User: A glutamate sits beside a run of greasy helical side chains on the target, a type II toxin-antitoxin RelE/ParE family toxin from Maricaulis.

The target's sequence is: MSRPLVQQKAADADLLAAVDYYVLEAGEPVALRFVEAFGAACNHIAEWPETGSSRFGADLGLPGLRHWRIEGFPYAVFYIAHADQIDIWRVLHLGSDIPAWMIDP

The starting nanobody binder is: QVQLQESGGGLVQAGGSLRLSCAASGTISNILLMGWYRQAPGKEREFVATILLGGSTNYADSVKGRFTISRDNAKNTVYLQMNSLKPEDTAVYYCAVRLLSRLWEGYWGQGTQVTVSS

Computed backbone of the complex, before any changes:
Amino acid sequence: MSRPLVQQKAADADLLAAVDYYVLEAGEPVALRFVEAFGAACNHIAEWPETGSSRFGADLGLPGLRHWRIEGFPYAVFYIAHADQIDIWRVLHLGSDIPAWMIDP
Amino acid sequence: QVQLQESGGGLVQAGGSLRLSCAASGTISNILLMGWYRQAPGKEREFVATILLGGSTNYADSVKGRFTISRDNAKNTVYLQMNSLKPEDTAVYYCAVRLLSRLWEGYWGQGTQVTVSS
Repeated sequence: MSRPLVQQKAADADLLAAVDYYVLEAGEPVALRFVEAFGAACNHIAEWPETGSSRFGADLGLPGLRHWRIEGFPYAVFYIAHADQIDIWRVLHLGSDIPAWMIDP
Repeated sequence: QVQLQESGGGLVQAGGSLRLSCAASGTISNILLMGWYRQAPGKEREFVATILLGGSTNYADSVKGRFTISRDNAKNTVYLQMNSLKPEDTAVYYCAVRLLSRLWEGYWGQGTQVTVSS
């Protein structure tokens, strides 16, 4: 049985901002597809938490941080898998302010 | 942890109107998505209408112009105003919600019967 997902308040804010953006810029059907794709990403994380990229964890001072891309959208779910739960920390646009050293190890 | 209670179904003649309501109770954070689905006997459940927290709506083509979805966020309640009802609208109508903090899970009501006689 997979560990429960626990979503942080910052991730709530990220999701609402993304949904509002897609409603305004692309219409409700696209926003709903984003919600579905986010849900699918979360289901994947719950089942296969070790498959997310750990690329940024040490550099951000967050050991255990992983991320998984939201299929069809330029967003990823950032999470930390604990022994008893998986924390969904953020939902960030992949083109956002990621430090340059994180692009070129 | 979230319970949904539908009401407002019943028997109505073709051309008539009904208003469905669905109240959510329990451990509730912001509800991002509320919606109505329906299932006629022997058919798959089908989408009817959804409404997002910000008020944006989406409708199945078969109900556009006849049905109006709305929500009262203070009461965690979604409504479906059904006008110009047709016999093919006959189905069990289900309320569904997704919480902003748990979008990977959907919550469903038990359904309310709508029967449209010709």

How should I read the substitutions?

Model: All structures and binding effects here are computed, not measured. Each step is compared with the baseline, the best design so far. Numbering runs sequentially along each chain, not by an antibody scheme.

User: Binder Asn58, in the CDR2 loop, lies against target Glu28 and Leu32, with a backbone hydrogen bond to Glu28. What happens to binding with Asn58 to Lys?

Model: Predicted binding gets much weaker, and no reliable pose emerges. Lysine could pair with glutamate, but its long, charged side chain may fit poorly beside target Leu32.

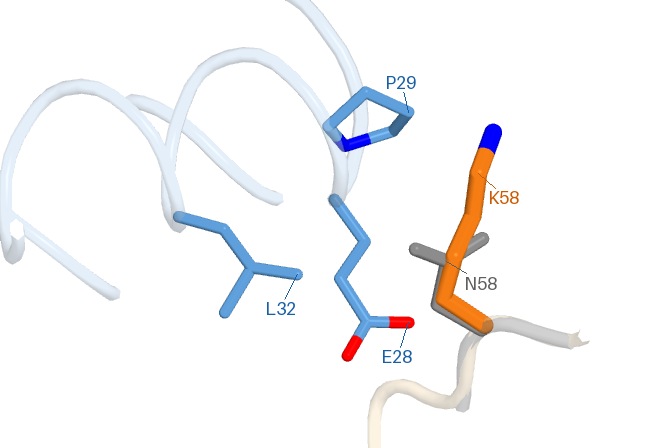
Binder Asn58 to Lys, overlaid on the baseline pose by target Glu28, Pro29 and Leu32, with the old side chain gray, the new orange and the target blue. In every panel, a dashed line is a polar contact in that particular model; the description keeps to bonds found in a majority of the models.

User: In CDR2, binder Ile51 grazes target Glu28, and Thr57 makes a backbone hydrogen bond to it. Determine whether binding rises after Ile51 to Asn with Thr57 to Ile.

Model: No, it falls steeply in the prediction, leaving the pose uncertain. Either substitution could be disturbing the loop that faces Glu28.

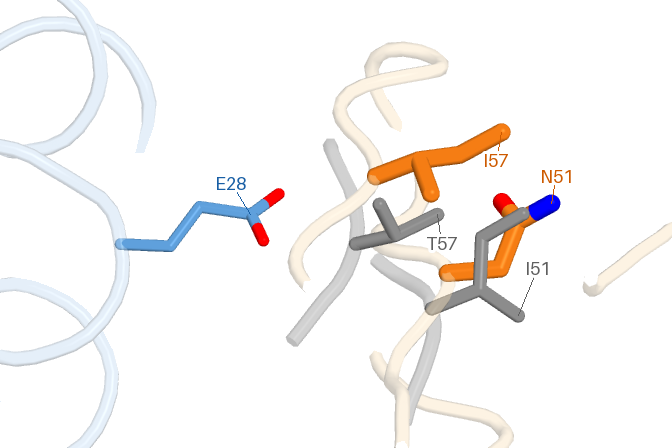
Binder Ile51 to Asn and Thr57 to Ile, near target Glu28.

User: Also in CDR2, binder Thr50 brushes target Glu28 and Leu32, and Leu53 brushes target Leu16. Is binding diminished with Thr50 to Ala plus Leu53 to Phe?

Model: Yes, predicted binding is greatly diminished, with no dependable pose. Such light contacts don't explain the loss, and the substitutions can't be separated.

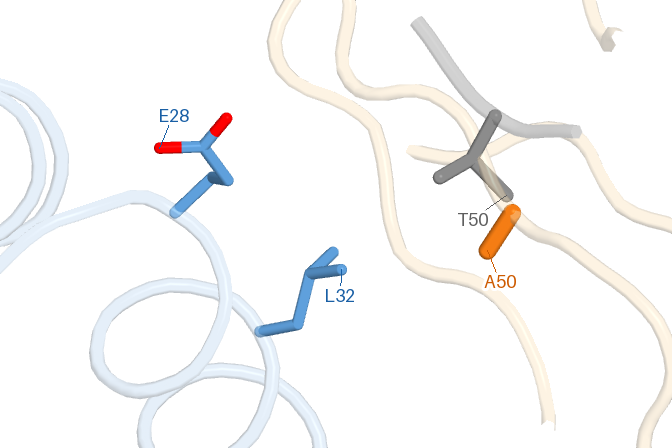
Binder Thr50 to Ala, near target Glu28 and Leu32.

User: What happens if binder Ile51, with its slight touch on target Glu28, goes to His?

Model: Modelled binding gets far weaker, and the binder finds no settled position. This residue usually points into a nanobody's core, so isoleucine may support CDR2 from behind.

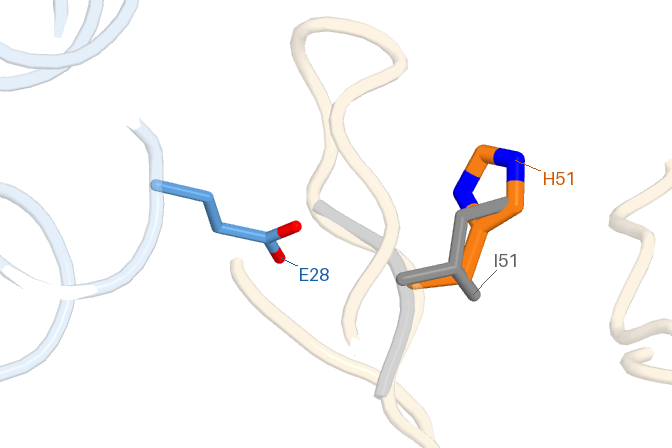
Binder Ile51 to His, overlaid on the baseline pose by target Glu28.

User: Binder Ser56 in CDR2 rests on target Val23 and Glu28, while Ser101 in CDR3 skims target Gln7 and Asp12. Does binding rise after Ser56 to Arg with Ser101 to Phe?

Model: No, computed binding falls sharply, without a convincing pose. Either larger side chain might crowd the interface, even with acidic neighbors available to the arginine.

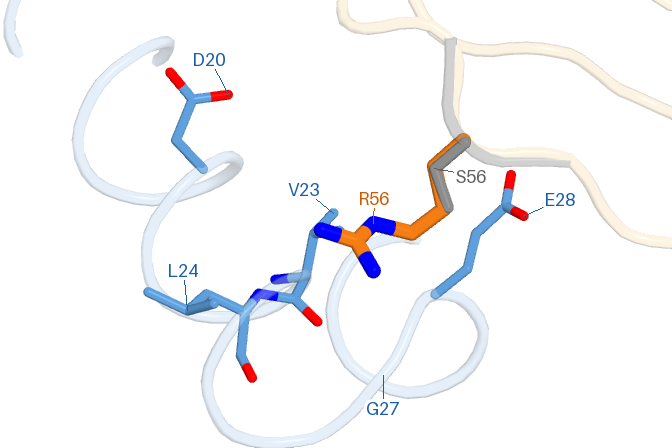
Binder Ser56 to Arg, overlaid on the baseline pose by target Asp20, Val23, Leu24, Gly27 and Glu28.

User: Binder Leu103, in CDR3, sits against target Val35 and Phe38. Is binding diminished in the Leu103 to Tyr variant?

Model: Yes, it is predicted to be much diminished, and the pose becomes unreliable. This hydrophobic patch probably suits leucine better than a bulky ring tipped with a hydroxyl.

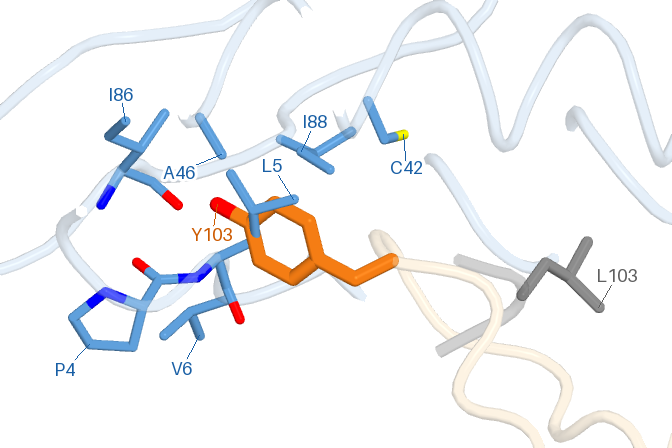
Binder Leu103 to Tyr, overlaid on the baseline pose, with target Pro4, Leu5, Val6, Cys42, Ala46, Ile86 and Ile88.

User: Binder Leu100, in CDR3, contacts target Asp12 and makes a backbone hydrogen bond to Gln7. What happens with Leu100 to Phe, plus Val for Ile51 at the edge of target Glu28?

Model: Expected binding gets far weaker, with no clear pose. The ring might be too large, but the valine could equally be responsible.

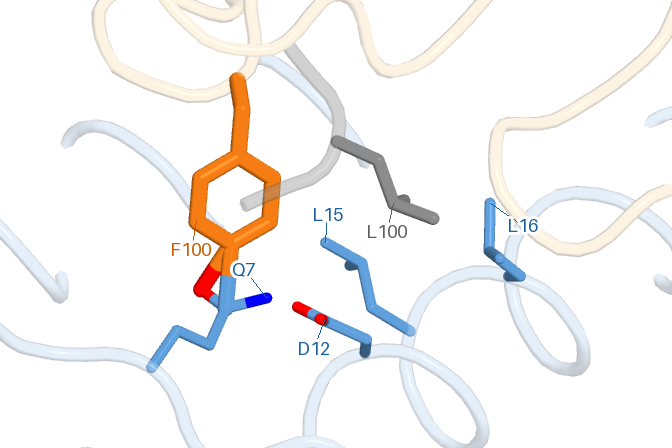
Binder Leu100 to Phe, among target Gln7, Asp12, Leu15 and Leu16.

User: Determine whether binding rises after binder Ile51 to Val alone, at that same glancing contact with target Glu28.

Model: No, predicted binding falls heavily, again without a firm pose. Losing one carbon is enough, which suggests that isoleucine's exact shape supports the loop. It also means the previous loss can't be pinned on Phe100.

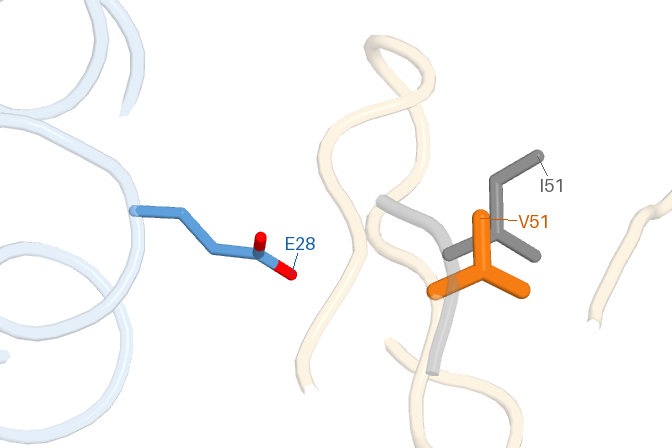
Binder Ile51 to Val, near target Glu28.

User: Binder Leu52, in CDR2, leans on target Glu28 and Leu32. Is binding diminished in the Leu52 to Ile variant?

Model: No, predicted binding is enhanced, and this becomes the baseline. The binder shifts, bringing Ile52 against target Leu16, Val19 and Asp20. In CDR1, binder Leu32 meets target Leu16, and binder Leu33 trades target Leu32 for Val19. Binder Thr57 and Asn58 lose their backbone hydrogen bonds to target Glu28, which bonds to binder Tyr37 instead. The gain may come from the new hydrophobic packing along the helix.

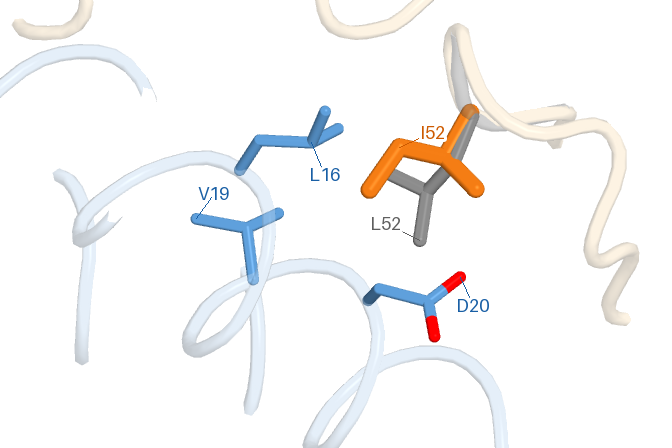
Binder Leu52 to Ile, with the old binder overlaid on the new pose, by target Leu16, Val19 and Asp20.

User: Binder Gly54, in CDR2, only just reaches target Leu16. What happens to binding with Gly54 to Asn?

Model: It gets weaker in the model. Asn54 hydrogen-bonds to target Asp20, while binder Ile52 swaps target Leu16 for Val23. An exposed hydrogen bond may not repay the altered packing or the loss of glycine's flexibility.

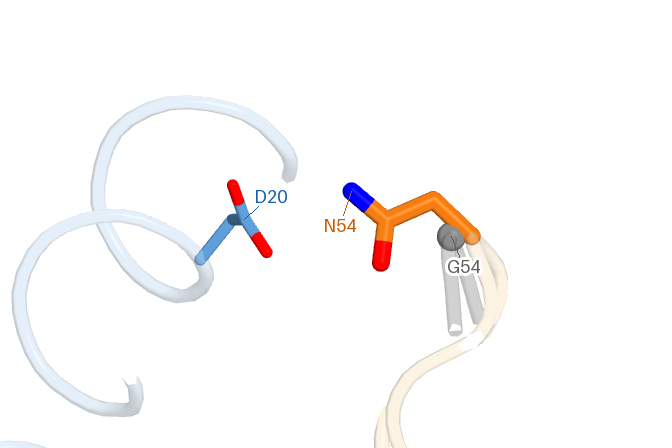
Binder Gly54 to Asn, near target Asp20.

User: Binder Arg98, in CDR3, lies across target Leu32 and Val35. Does binding rise after Arg98 to Tyr?

Model: No, the prediction is a large fall, with no trustworthy pose. A rigid ring may not fit where a flexible chain does, and the positive charge near target Glu36 is lost.

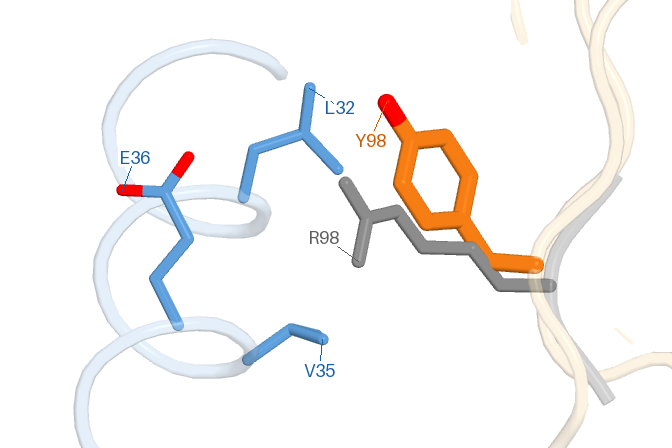
Binder Arg98 to Tyr, near target Leu32, Val35 and Glu36.

User: Binder Ile52 touches target Leu16, Val19 and Asp20, and Arg98 still touches target Leu32 and Val35. Is binding diminished with Ile52 to Leu plus Arg98 to Lys?

Model: No, computed binding is enhanced, and both carry forward. The pose shifts again: Leu52 meets target Val19, Glu28 and Leu32, while Lys98 only grazes Val35. Binder Leu33 returns to target Leu32, binder Leu32 leaves target Leu16, and binder Thr50 and the Asn58 backbone replace Tyr37 in bonding to target Glu28.

Only Lys98 now differs from the start, so it accounts for the net gain over that design. Perhaps it keeps a useful charge while taking less room.

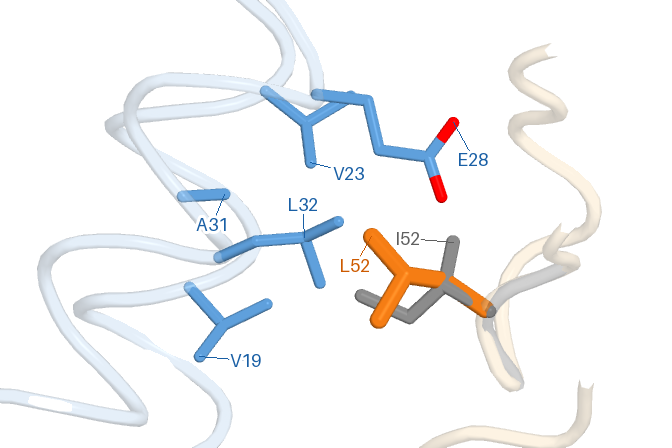
Binder Ile52 to Leu, with the old binder overlaid on the new pose, by target Val19, Val23, Glu28, Ala31 and Leu32.

User: With binder Leu52 now against target Val19, Glu28 and Leu32, what happens if we go with Leu52 to Val?

Model: Predicted binding gets much weaker. Val52 keeps only Glu28, losing both hydrophobic partners. Isoleucine branches the same way and is tolerated, so valine is probably just too short.

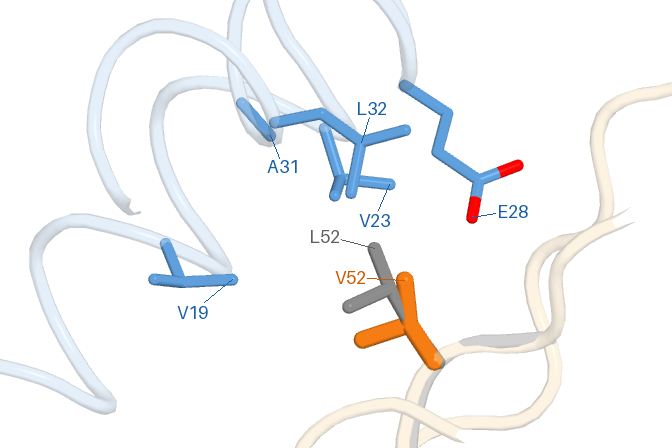
Binder Leu52 to Val, among target Val19, Val23, Glu28, Ala31 and Leu32.

User: Binder Ser56 now touches target Val23, and Asn58 rests on target Glu28, bonding to it through the backbone. Determine whether binding rises after Ser56 to Tyr with Asn58 to Val.

Model: Yes, modelled binding rises, and both join the baseline. Tyr56 hydrogen-bonds to target Asp20 and covers Val23 and Glu28. Val58 gives up the backbone bond but nestles against target Glu28, Pro29 and Leu32.

Binder Leu32 and Leu33 gain target Val35, binder Leu32 and Leu52 lose target Val19, and binder Thr50 exchanges its Glu28 bond for contact with target Leu32. Broader nonpolar contact plausibly outweighs the lost bonds, though neither substitution can be credited alone.

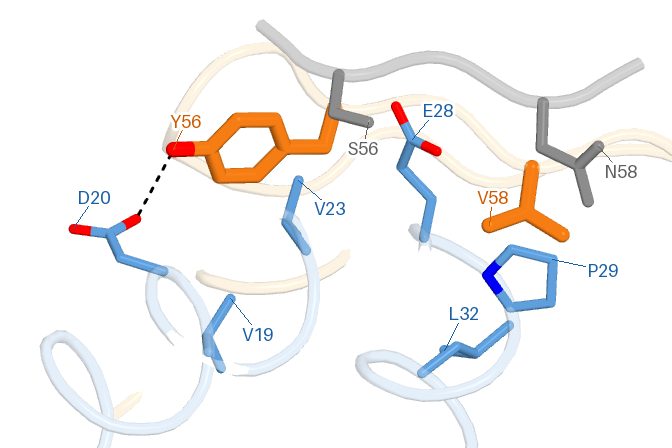
Binder Ser56 to Tyr and Asn58 to Val, with target Val19, Asp20, Val23, Glu28, Pro29 and Leu32.

User: Binder Tyr56 spans target Asp20, Val23 and Glu28, and Ser101 skims target Gln7 and Asp12. Is binding diminished with Tyr56 to Leu plus Ser101 to Val?

Model: Yes, expected binding is severely diminished, and no stable pose is found. Leucine can't make the Asp20 hydrogen bond, but valine may also disturb CDR3.

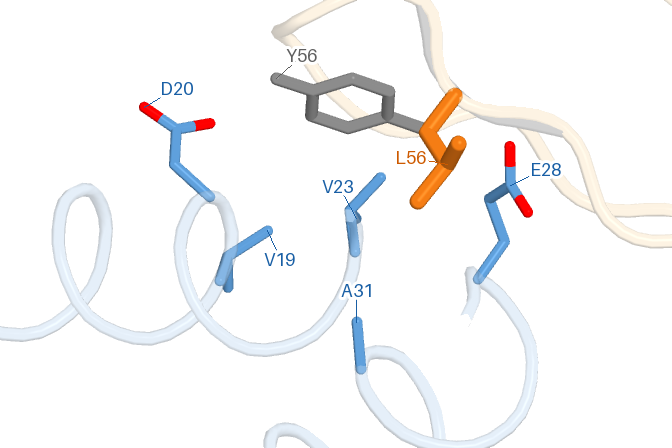
Binder Tyr56 to Leu, overlaid on the baseline pose by target Val19, Asp20, Val23, Glu28 and Ala31.

User: Binder Ser29, in CDR1, has no consistent target contact, and Ser101 lightly touches target Gln7 and Asp12. What happens with Ser29 to Arg plus Ser101 to Gly?

Model: Predicted binding gets far weaker. Arg29 finds no regular partner, and the pose shifts as Gly101 bonds backbone to backbone with target Leu5. Binder Leu32 gains target Phe38, and binder Leu53 gains target Leu15 and Val19. However, binder Leu100 loses its hydrogen bond to target Gln7 and its hold on Asp12 and Leu15. Dislodging that anchor may be the cost, whichever substitution causes it.

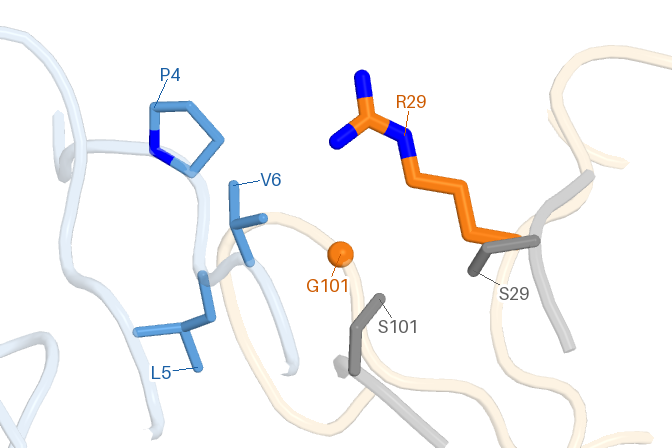
Binder Ser29 to Arg and Ser101 to Gly, with the old binder overlaid on the new pose, and target Pro4, Leu5 and Val6.

User: Which design comes out best?

Model: The one carrying Ser56 to Tyr, Asn58 to Val and Arg98 to Lys. It is predicted to bind far better than the start, with a confidently modelled interface.

Its sequence is: QVQLQESGGGLVQAGGSLRLSCAASGTISNILLMGWYRQAPGKEREFVATILLGGYTVYADSVKGRFTISRDNAKNTVYLQMNSLKPEDTAVYYCAVKLLSRLWEGYWGQGTQVTVSS

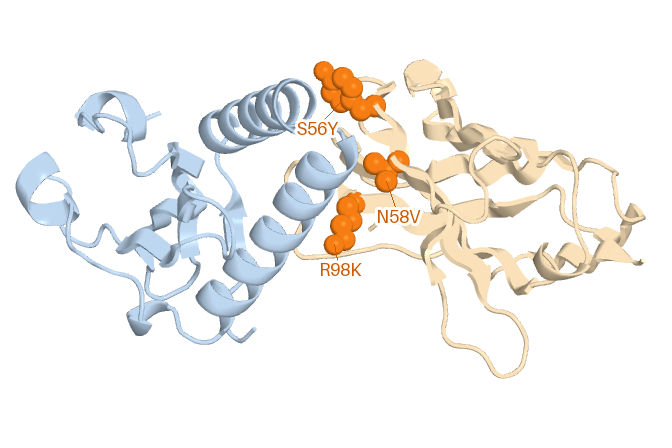
The final complex, target pale blue and binder pale orange, with side chains that differ from the start as orange spheres.

User: What does this target want from a binder?

Model: The predictions favor a largely hydrophobic face with a few hydrogen bonds. In CDR3, binder Leu100 covers target Asp12, Leu15 and Leu16 and bonds to Gln7 through its backbone. Binder Leu103 fits target Val35 and Phe38, while the large ring of Trp104, never varied here, spans target Leu5, Gln7, Gly39, Cys42 and Ile88. Binder Leu32, Leu33 and Thr50 cover the patch formed by target Leu32 and Val35.

In CDR2, the favored pairing is a hydrogen-bonding aromatic at 56, reaching target Asp20, with a small hydrophobe at 58 beside target Pro29. The models also prefer Ile at binder position 51, Leu or Ile at 52, Gly at 54 and Lys at 98.

They disfavor shortening 51 or 52, lysine at 58, and tyrosine at 98 or 103. Binder Ser101 is safest kept, although its replacements are only seen alongside other substitutions.